# Fitting a minibinder to the loops of a bacterial hydrolase domain

The surface this binder covers is mostly loops, with a few strand residues and a helical tyrosine among them. It mixes charged side chains with nonpolar rings and belongs to a bacterial 3-keto-disaccharide hydrolase domain-containing protein.

Target sequence: MAGYQSRIEAGSPAGGPAAQATPPAAPVTLFDGKSLDGWRKLGTANWHIVEDYVEASSGTGFLVTPNAYGNFHLTAEFWTDADANSGIFIRCSNPNEVTAASAYEVNIFDKRPDPQYRTGAIVNVASPKARLDAAGKWNTFEITAEGSRLVVRMNGTLMVDVMDTKFASGPIALQYGAGIVRFRNVKITPR

Starting 64-residue minibinder: MSKKVDEKAKNIVLDSLEEIAKSNGALNYDIEQYIKELRKMEDKEEFIEYGKIFIKMMKSALKL

This is the structural model for those sequences.
């Protein structure tokens, strides 16, 4: 049954009618702060583990999950300096060449010139509903993908809630593009 | 009080930076999109401010 729960997106019935709700699937830890085992590295970024987070501060590139995900709830904590360019990419249709043209990029870029692309946007899909800077503190993204519905919350604040049909499935990718970028506590609940 | 950027000088600088990135295999999707955004800027102080951030992106992509 545990393995069955992890396949919720393709699921058989959870069982007979539950009194209140089908039990939620447990989150799967994608990054626990201890190792990058299983992650594919693309590019030249100098990813390295410090205490309970992974950090990059030079190069460019991505950490890519081994598995693809279609429908899910993802949580990730991130920290950046003021000048960082980063992002969390979902449904990467080309897992070997990650771009906002082939995936949904949830952006981390406080100083992106065009405000429609700043932190919390889904690049080329939706502008952020609020202006929230990430710099200098730990932040949490909550990213939900349910069919064509995409929802992004940052620190509890709704940033994006839109419908888009361009991409259906693919791995998660963590971007390093500039500045200092850190990730920790990356968890996914497939739906 | 803000002054407009010299468009000819701006585009010469951006063309040169784009060529440096291309020549070094460092022209990626983000750099291309950021250059497009910089080309749209008319305010001189904004162009200089965001240009400094872009230089950090270039340095990272070139590993400088």
């Amino acid at each position: 049954m545990a393995g069955y729960q992890s396949r919720i997106e393709a699921g058989s019935p959870a069982g007979g009618p539950a009194a209140q709700a089908t039990p939620p699937a447990a989150p799967v830890t994608l990054f626990d702060g201890k190792s990058l085992d299983g992650w594919r590295k693309l590019g030249t970024a100098n990813w390295h583990i410090v205490e309970d987070y992974v950090e990059a501060s030079s190069g460019t590139g991505f950490l890519v999950t081994p598995n693809a995900y279609g429908n899910f709830h993802l949580t990730a904590e991130f920290w950046t300096d003021a000048d960082a360019n980063s992002g969390i990419f979902i449904r990467c249709s080309n897992p070997n060449e990650v771009t906002a043209a082939s995936a949904y990029e949830v952006n981390i870029f406080d100083k992106r010139p065009d405000p429609q692309y700043r932190t919390g946007a889904i690049v080329n899909v939706a502008s952020p509903k609020a202006r929230l800077d990430a710099a200098g503190k730990w932040n949490t993204f909550e990213i939900t993908a349910e069919g064509s519905r995409l929802v992004v919350r940052m620190n509890g604040t709704l940033m994006v809630d839109v419908m888009d049909t361009k991409f259906a499935s693919g791995p998660i990718a963590l971007q390093y593009g500039a500045g200092i970028v850190r990730f920790r506590n990356v968890k996914i609940t497939p739906r | 009080m803000s002054k407009k950027v010299d468009e000819k000088a701006k585009n010469i600088v951006l063309d040169s930076l784009e060529e440096i990135a291309k020549s070094n295999g460092a022209l990626n999707y983000d750099i291309e999109q950021y250059i497009k955004e910089l080309r749209k800027m008319e305010d001189k102080e904004e162009f200089i401010e965001y240009g400094k951030i872009f230089i950090k992106m270039m340095k990272s992509a070139l590993k400088l």

The binder's helix 2 runs from target T99 toward the loop carrying R112 and P113, while helix 3 passes target F109 and D83 on its way to G59. All structures and binding effects here are model predictions, so experiments might disagree. Each mutant is built on and compared with the template, the best design so far.

## Helices 2 and 3 against the target loops

The Y50L/I53F/K56E mutant is predicted to reduce affinity sharply. In the template, Y50 hydrogen-bonds to target R118, I53 rests against target D83, F109 and K111, and K56 forms a salt bridge with that aspartate. The mutant cannot be placed reliably, but losing a hydroxyl and setting an acid beside D83 are plausible costs.

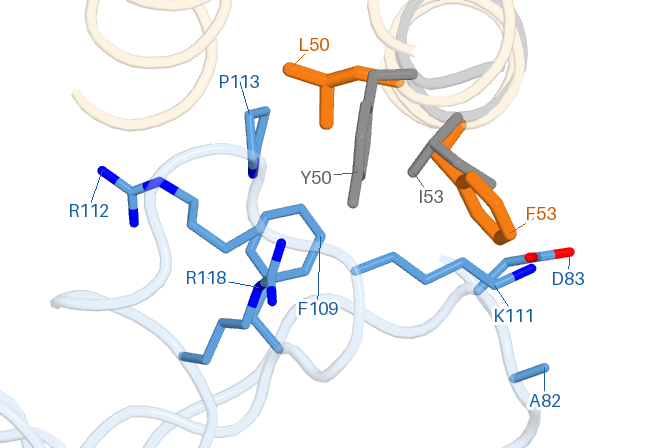
I53F and Y50L, overlaid on the template's pose near target F109, P113 and R118, with old side chains gray, new ones orange and target residues blue. Only one of the repeated predictions is pictured each time, with dashes for its possible hydrogen bonds; a bond that most other predictions lack is treated as absent in the text.

E37L/I53W/S60W strongly disfavors binding in the model. Leucine cannot reproduce E37's salt bridge to target R112, and two tryptophans add considerable bulk, one where a small serine bonds to target G59 and Y176. No dependable pose emerges to separate these effects.

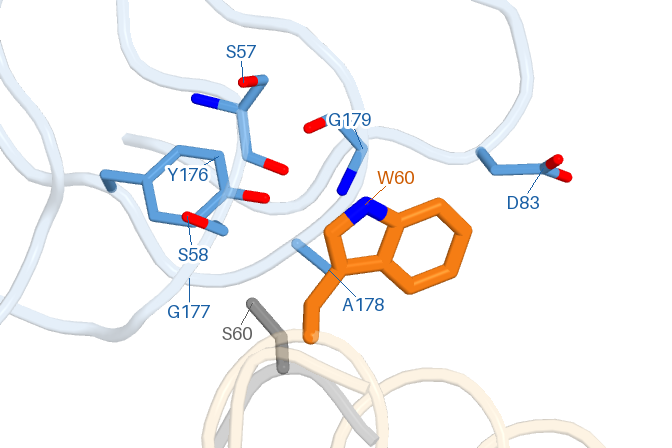
S60W beside target S58, Y176 and A178.

Q33M appears to boost predicted binding. The helix 2 glutamine only grazes target R112, whereas methionine lies against target Y117. A flexible, nonpolar chain probably suits that aromatic ring better than an amide does. Although binder S60 loses a hydrogen bond to target G59, this mutant becomes the template.

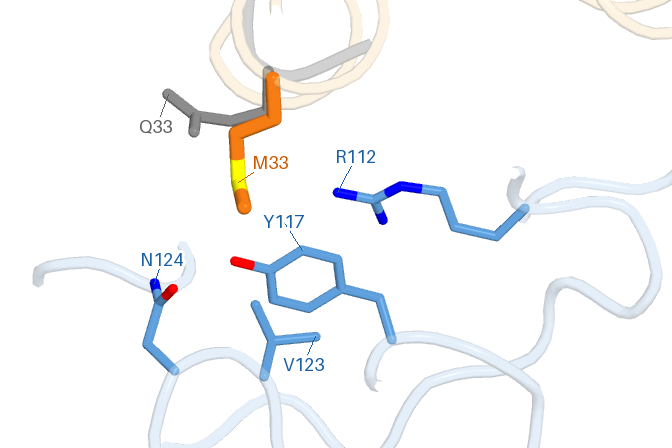
Q33M near target R112 and Y117.

By the model's reckoning, M57H makes a far weaker binder than the template. Histidine keeps methionine's contact with target F109, adds A178 and bonds to the backbone of target D83. Over on helix 2, however, M33 leaves target Y117, and Y34 leaves target R112 and P113. Those losses may outweigh the local gain.

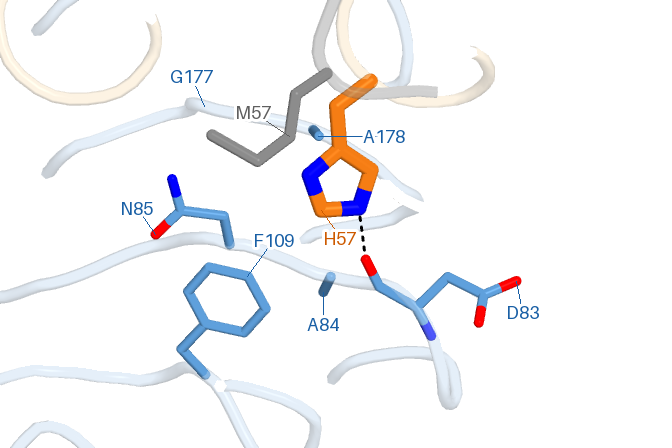
M57H among target D83, F109 and A178.

With Y34Q, computed affinity drops steeply. The tyrosine spans target F109, R112 and P113, but glutamine reaches only F109. Binder E37 also loses target Y117 and sits near the like charge of target D114. In this template, the broad ring may steady helix 2 against the loop.

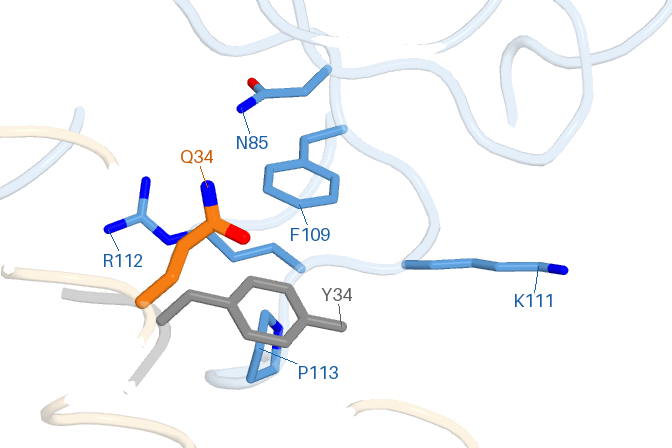
Y34Q facing target F109, R112 and P113.

The calculations indicate that Y29V disfavors complex formation. This helix 2 tyrosine covers target T99, A100 and A101 and hydrogen-bonds to target N124. Valine holds none of these contacts, presumably because it is too short and has no hydroxyl.

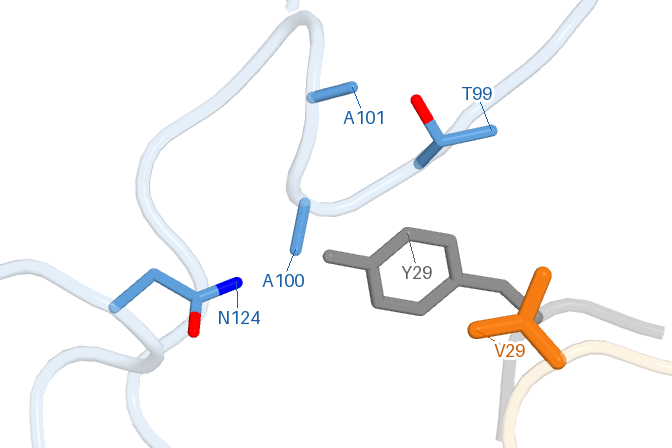
Y29V beside target T99, A100, A101 and N124.

## Around target F109 and P113

A9T/K40A/M57H is a strongly affinity-reducing change in the model. Positions 9 and 40 make no lasting target contact before or after. Histidine trades target F109 for G177 and A178, bonding to the G177 backbone. Despite new hydrogen bonds elsewhere, binder M33 again loses target Y117, and Y34 loses target R112 and P113.

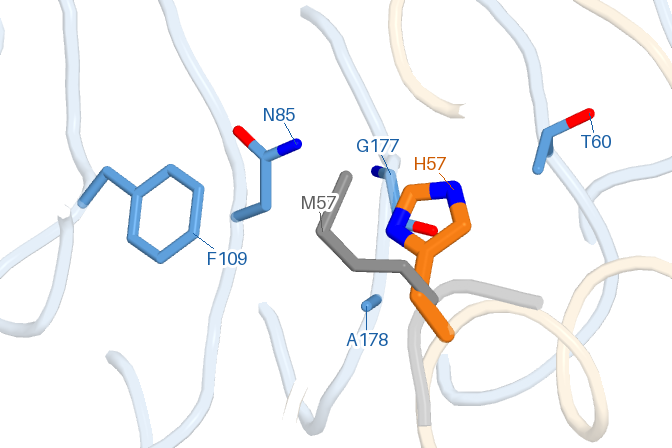
M57H near target F109, G177 and A178.

M41L/M57H/K63G is predicted to favor binding. The two loop edits remove contacts, position 41 with target P113 and position 63 with target T44. H57 bonds to the backbone of target D83 and nestles against N85, F109 and A178, while binder S60 also gains A178.

Binder Y34 gives up target R112 and I53 gives up target F109, but this time M33 keeps target Y117 and Y34 keeps target P113. Since histidine alone is costly, one or both loop edits may let it settle without disturbing helix 2. All three edits join Q33M in the template.

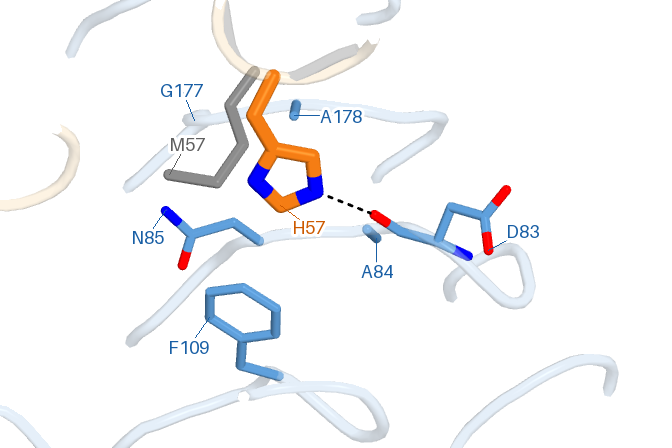
M57H surrounded by target D83, N85, F109 and A178.

S16A/Y34Q/M58I appears neutral in the predictions, so the template stays. Positions 16 and 58 remain off the interface. Glutamine 34 keeps target F109 and loses P113, while binder M33 picks up target V123.

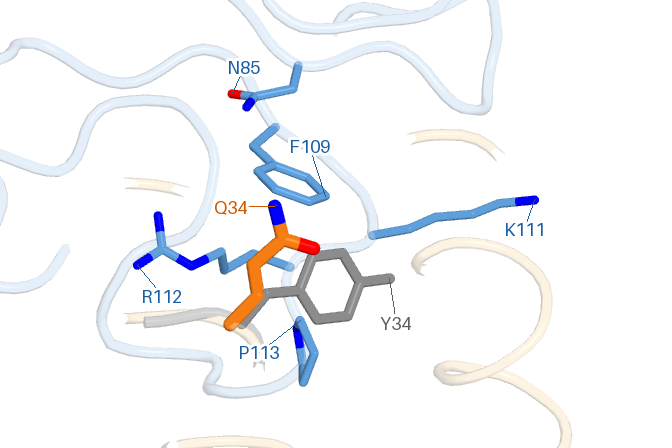
Y34Q near target N85, F109 and P113.

The model rates E37Q a much weaker binder than the template. Glutamine preserves most of glutamate's packing and its bond to the backbone of target D114, but loses the salt bridge to target R112 and contact with Y117. Binder Y29 also loses its bond to target N124, and K56 its packing against target D83. Because the two side chains are so alike in shape, charge is the likely explanation.

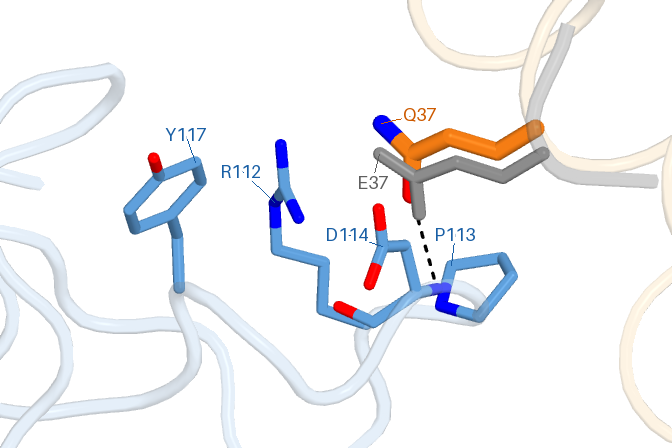
E37Q against target R112, P113, D114 and Y117.

With Y34Q alone, predicted affinity now holds, and the template keeps its tyrosine. Only the contact with target P113 disappears. The same edit is very costly in the earlier template, where Y34 also touches target R112, so perhaps the ring now has less to contribute.

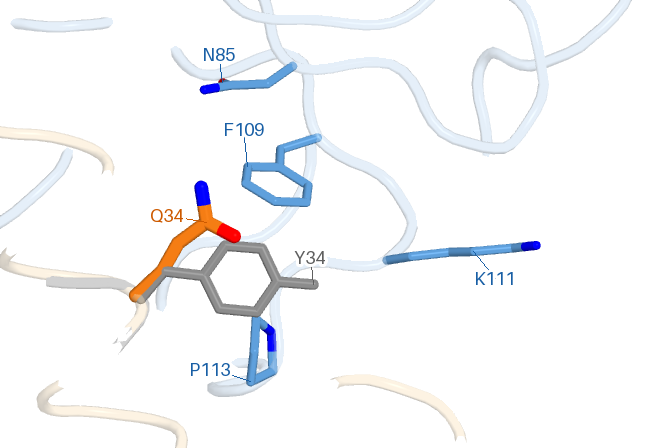
Y34Q beside target F109, K111 and P113.

The calculations find A26I/Y34Q/I55V neutral toward complex formation, and it is not carried forward. Neither 26 nor 55 engages the target in either form. Glutamine again lets go of target P113, which binder L38 now touches. Binder D30 loses its bond to target Q175 but also escapes the like charge of E105, possibly an even trade.

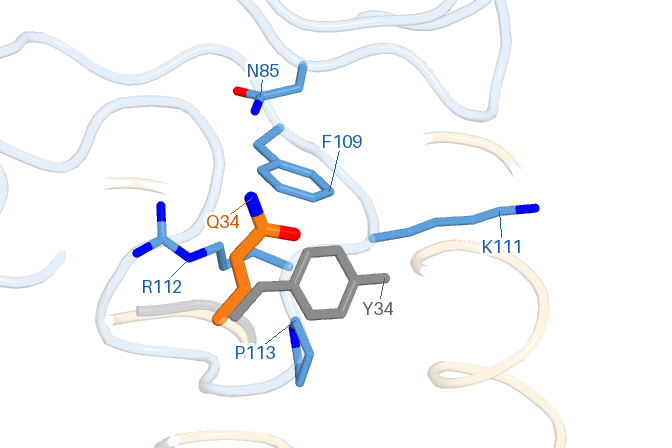
Y34Q with target N85, F109, R112 and P113.

## The binder's outer positions and its contact face

S2K is modelled as an affinity-neutral change and is set aside. Neither serine nor lysine holds a target contact from this loop at the start of the chain, so the added charge has no evident partner.

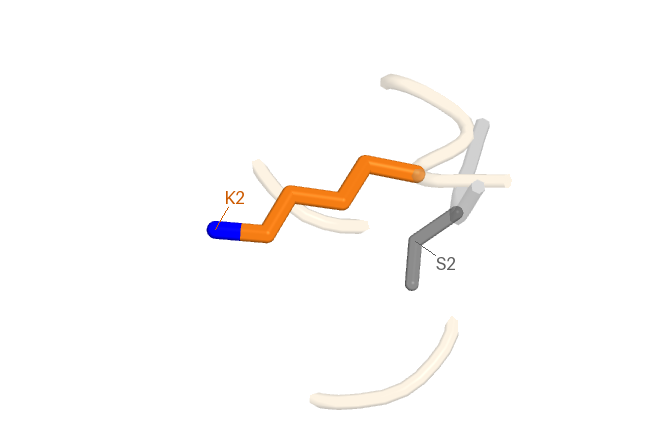
S2K, with no target residue close enough to draw.

I12A has a neutral influence on predicted binding, leaving the template unchanged. This helix 1 position stays clear of the target with either side chain, so trimming it removes no interface packing.

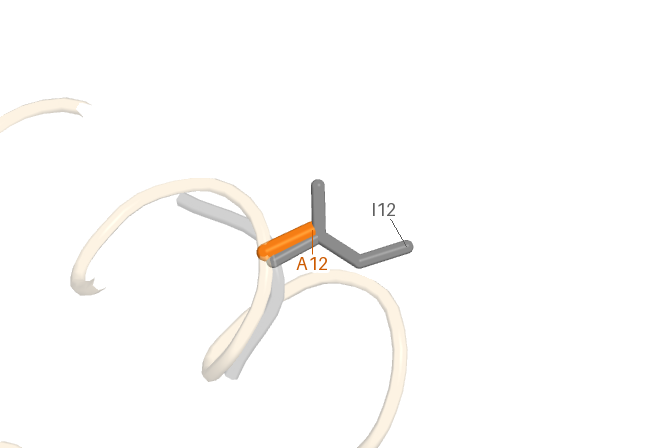
I12A, with no target residue nearby.

Y34W/Y50F/A61T appears to compromise computed binding severely. Tryptophan enlarges the ring beside target F109 and P113, phenylalanine lacks the hydroxyl that bonds to target R118, and threonine adds bulk where alanine just brushes target T60. Without a trustworthy pose, the cause remains open.

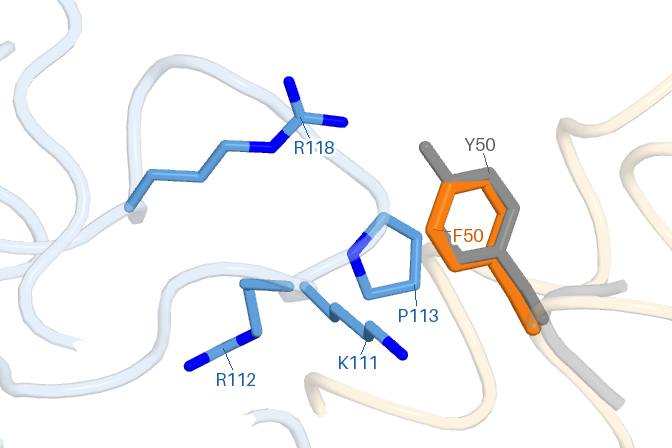
Y50F near target K111, P113 and R118.

By the model's estimate, D43E binds about as well as the template, and it is not adopted. The edit lengthens a loop side chain while keeping its charge, and neither acid makes a lasting target contact.

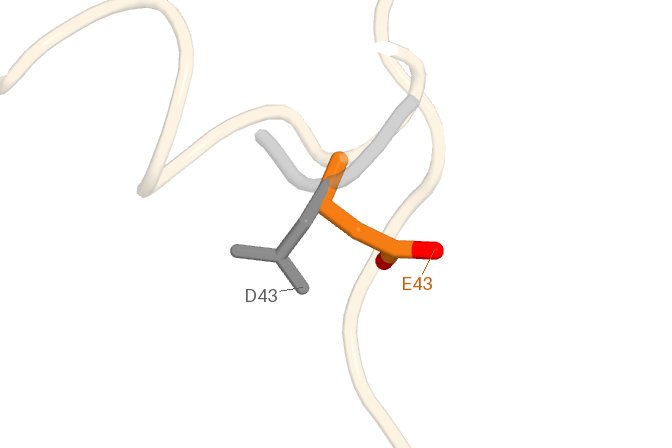
D43E, with no target residue in drawing range.

## Beside target G177 and A178

As a result of Y29F/Y50F/S60N, expected affinity decreases. Both rings keep most or all of their packing but lose their hydrogen bonds, position 29 to target N124 and position 50 to target R118. Asparagine 60 retains a bond to target G59 and adds one to G177, while losing contact with A178. The missing hydroxyls are reasonable suspects, though neither is tested alone.

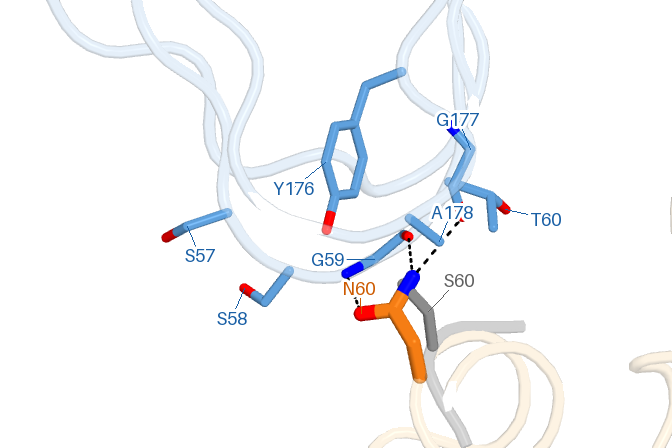
S60N beside target G59, G177 and A178.

The calculations indicate that M33E/E42K/H57F strongly disfavors complex formation. Glutamate 33 abandons target Y117 and only skims R112, much like the original glutamine. Phenylalanine 57 lies against target G177 and A178, giving up N85, F109 and the D83 backbone bond, which its ring cannot make. Binder D30 also loses its bond to target N85, while position 42 stays out of contact. The damage probably comes from 33, 57 or both.

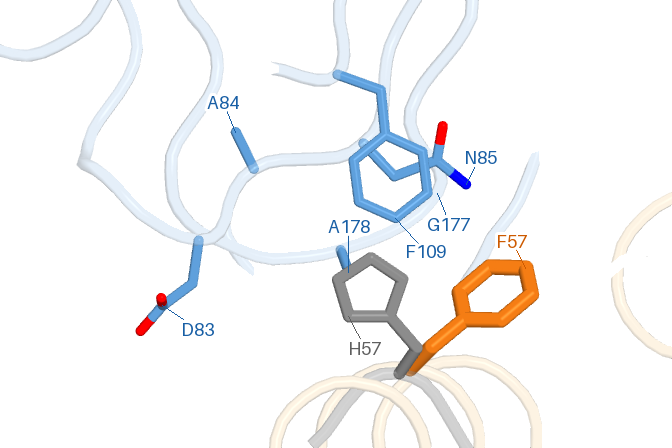
H57F among target D83, F109, G177 and A178.

## The interface as a whole

The best design is Q33M/M41L/M57H/K63G. It is predicted to bind far better than the starting design, and its interface is modelled with confidence.

Final sequence: MSKKVDEKAKNIVLDSLEEIAKSNGALNYDIEMYIKELRKLEDKEEFIEYGKIFIKHMKSALGL

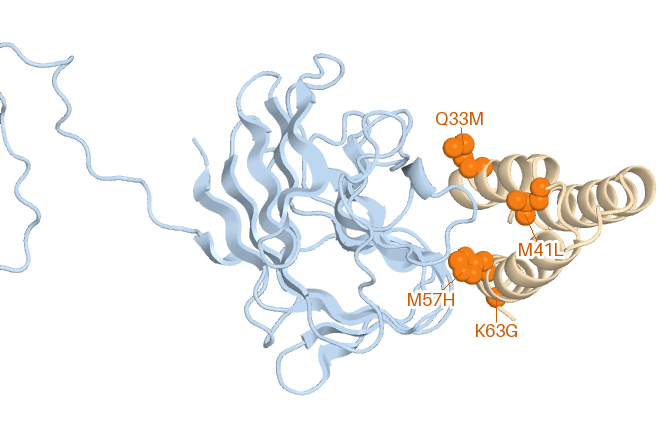
The final complex, with the target pale blue, the binder pale orange and the side chains changed by Q33M/M41L/M57H/K63G as orange spheres.

On binder helix 2, the predictions favor an acid at 37 to pair with target R112, a flexible nonpolar chain at 33 against target Y117, and a tyrosine at 29 that covers target T99 to A101 and reaches N124. Position 34 tolerates glutamine, but only with M41L/M57H/K63G in place.

On helix 3, the favored design has histidine at 57 bonding to the backbone of target D83, a benefit seen only alongside the loop edits at 41 and 63. It also keeps a tyrosine at 50 for target R118, an isoleucine at 53, a lysine at 56 for target D83 and a small polar residue at 60 by target G59, although these four are tested only in combinations.

The predictions argue against neutralizing 37 or shortening 29 and, less directly, against removing the hydroxyls at 29 and 50 or crowding 53 and 60 with aromatic rings. Single edits away from the contact face offer no predicted gain.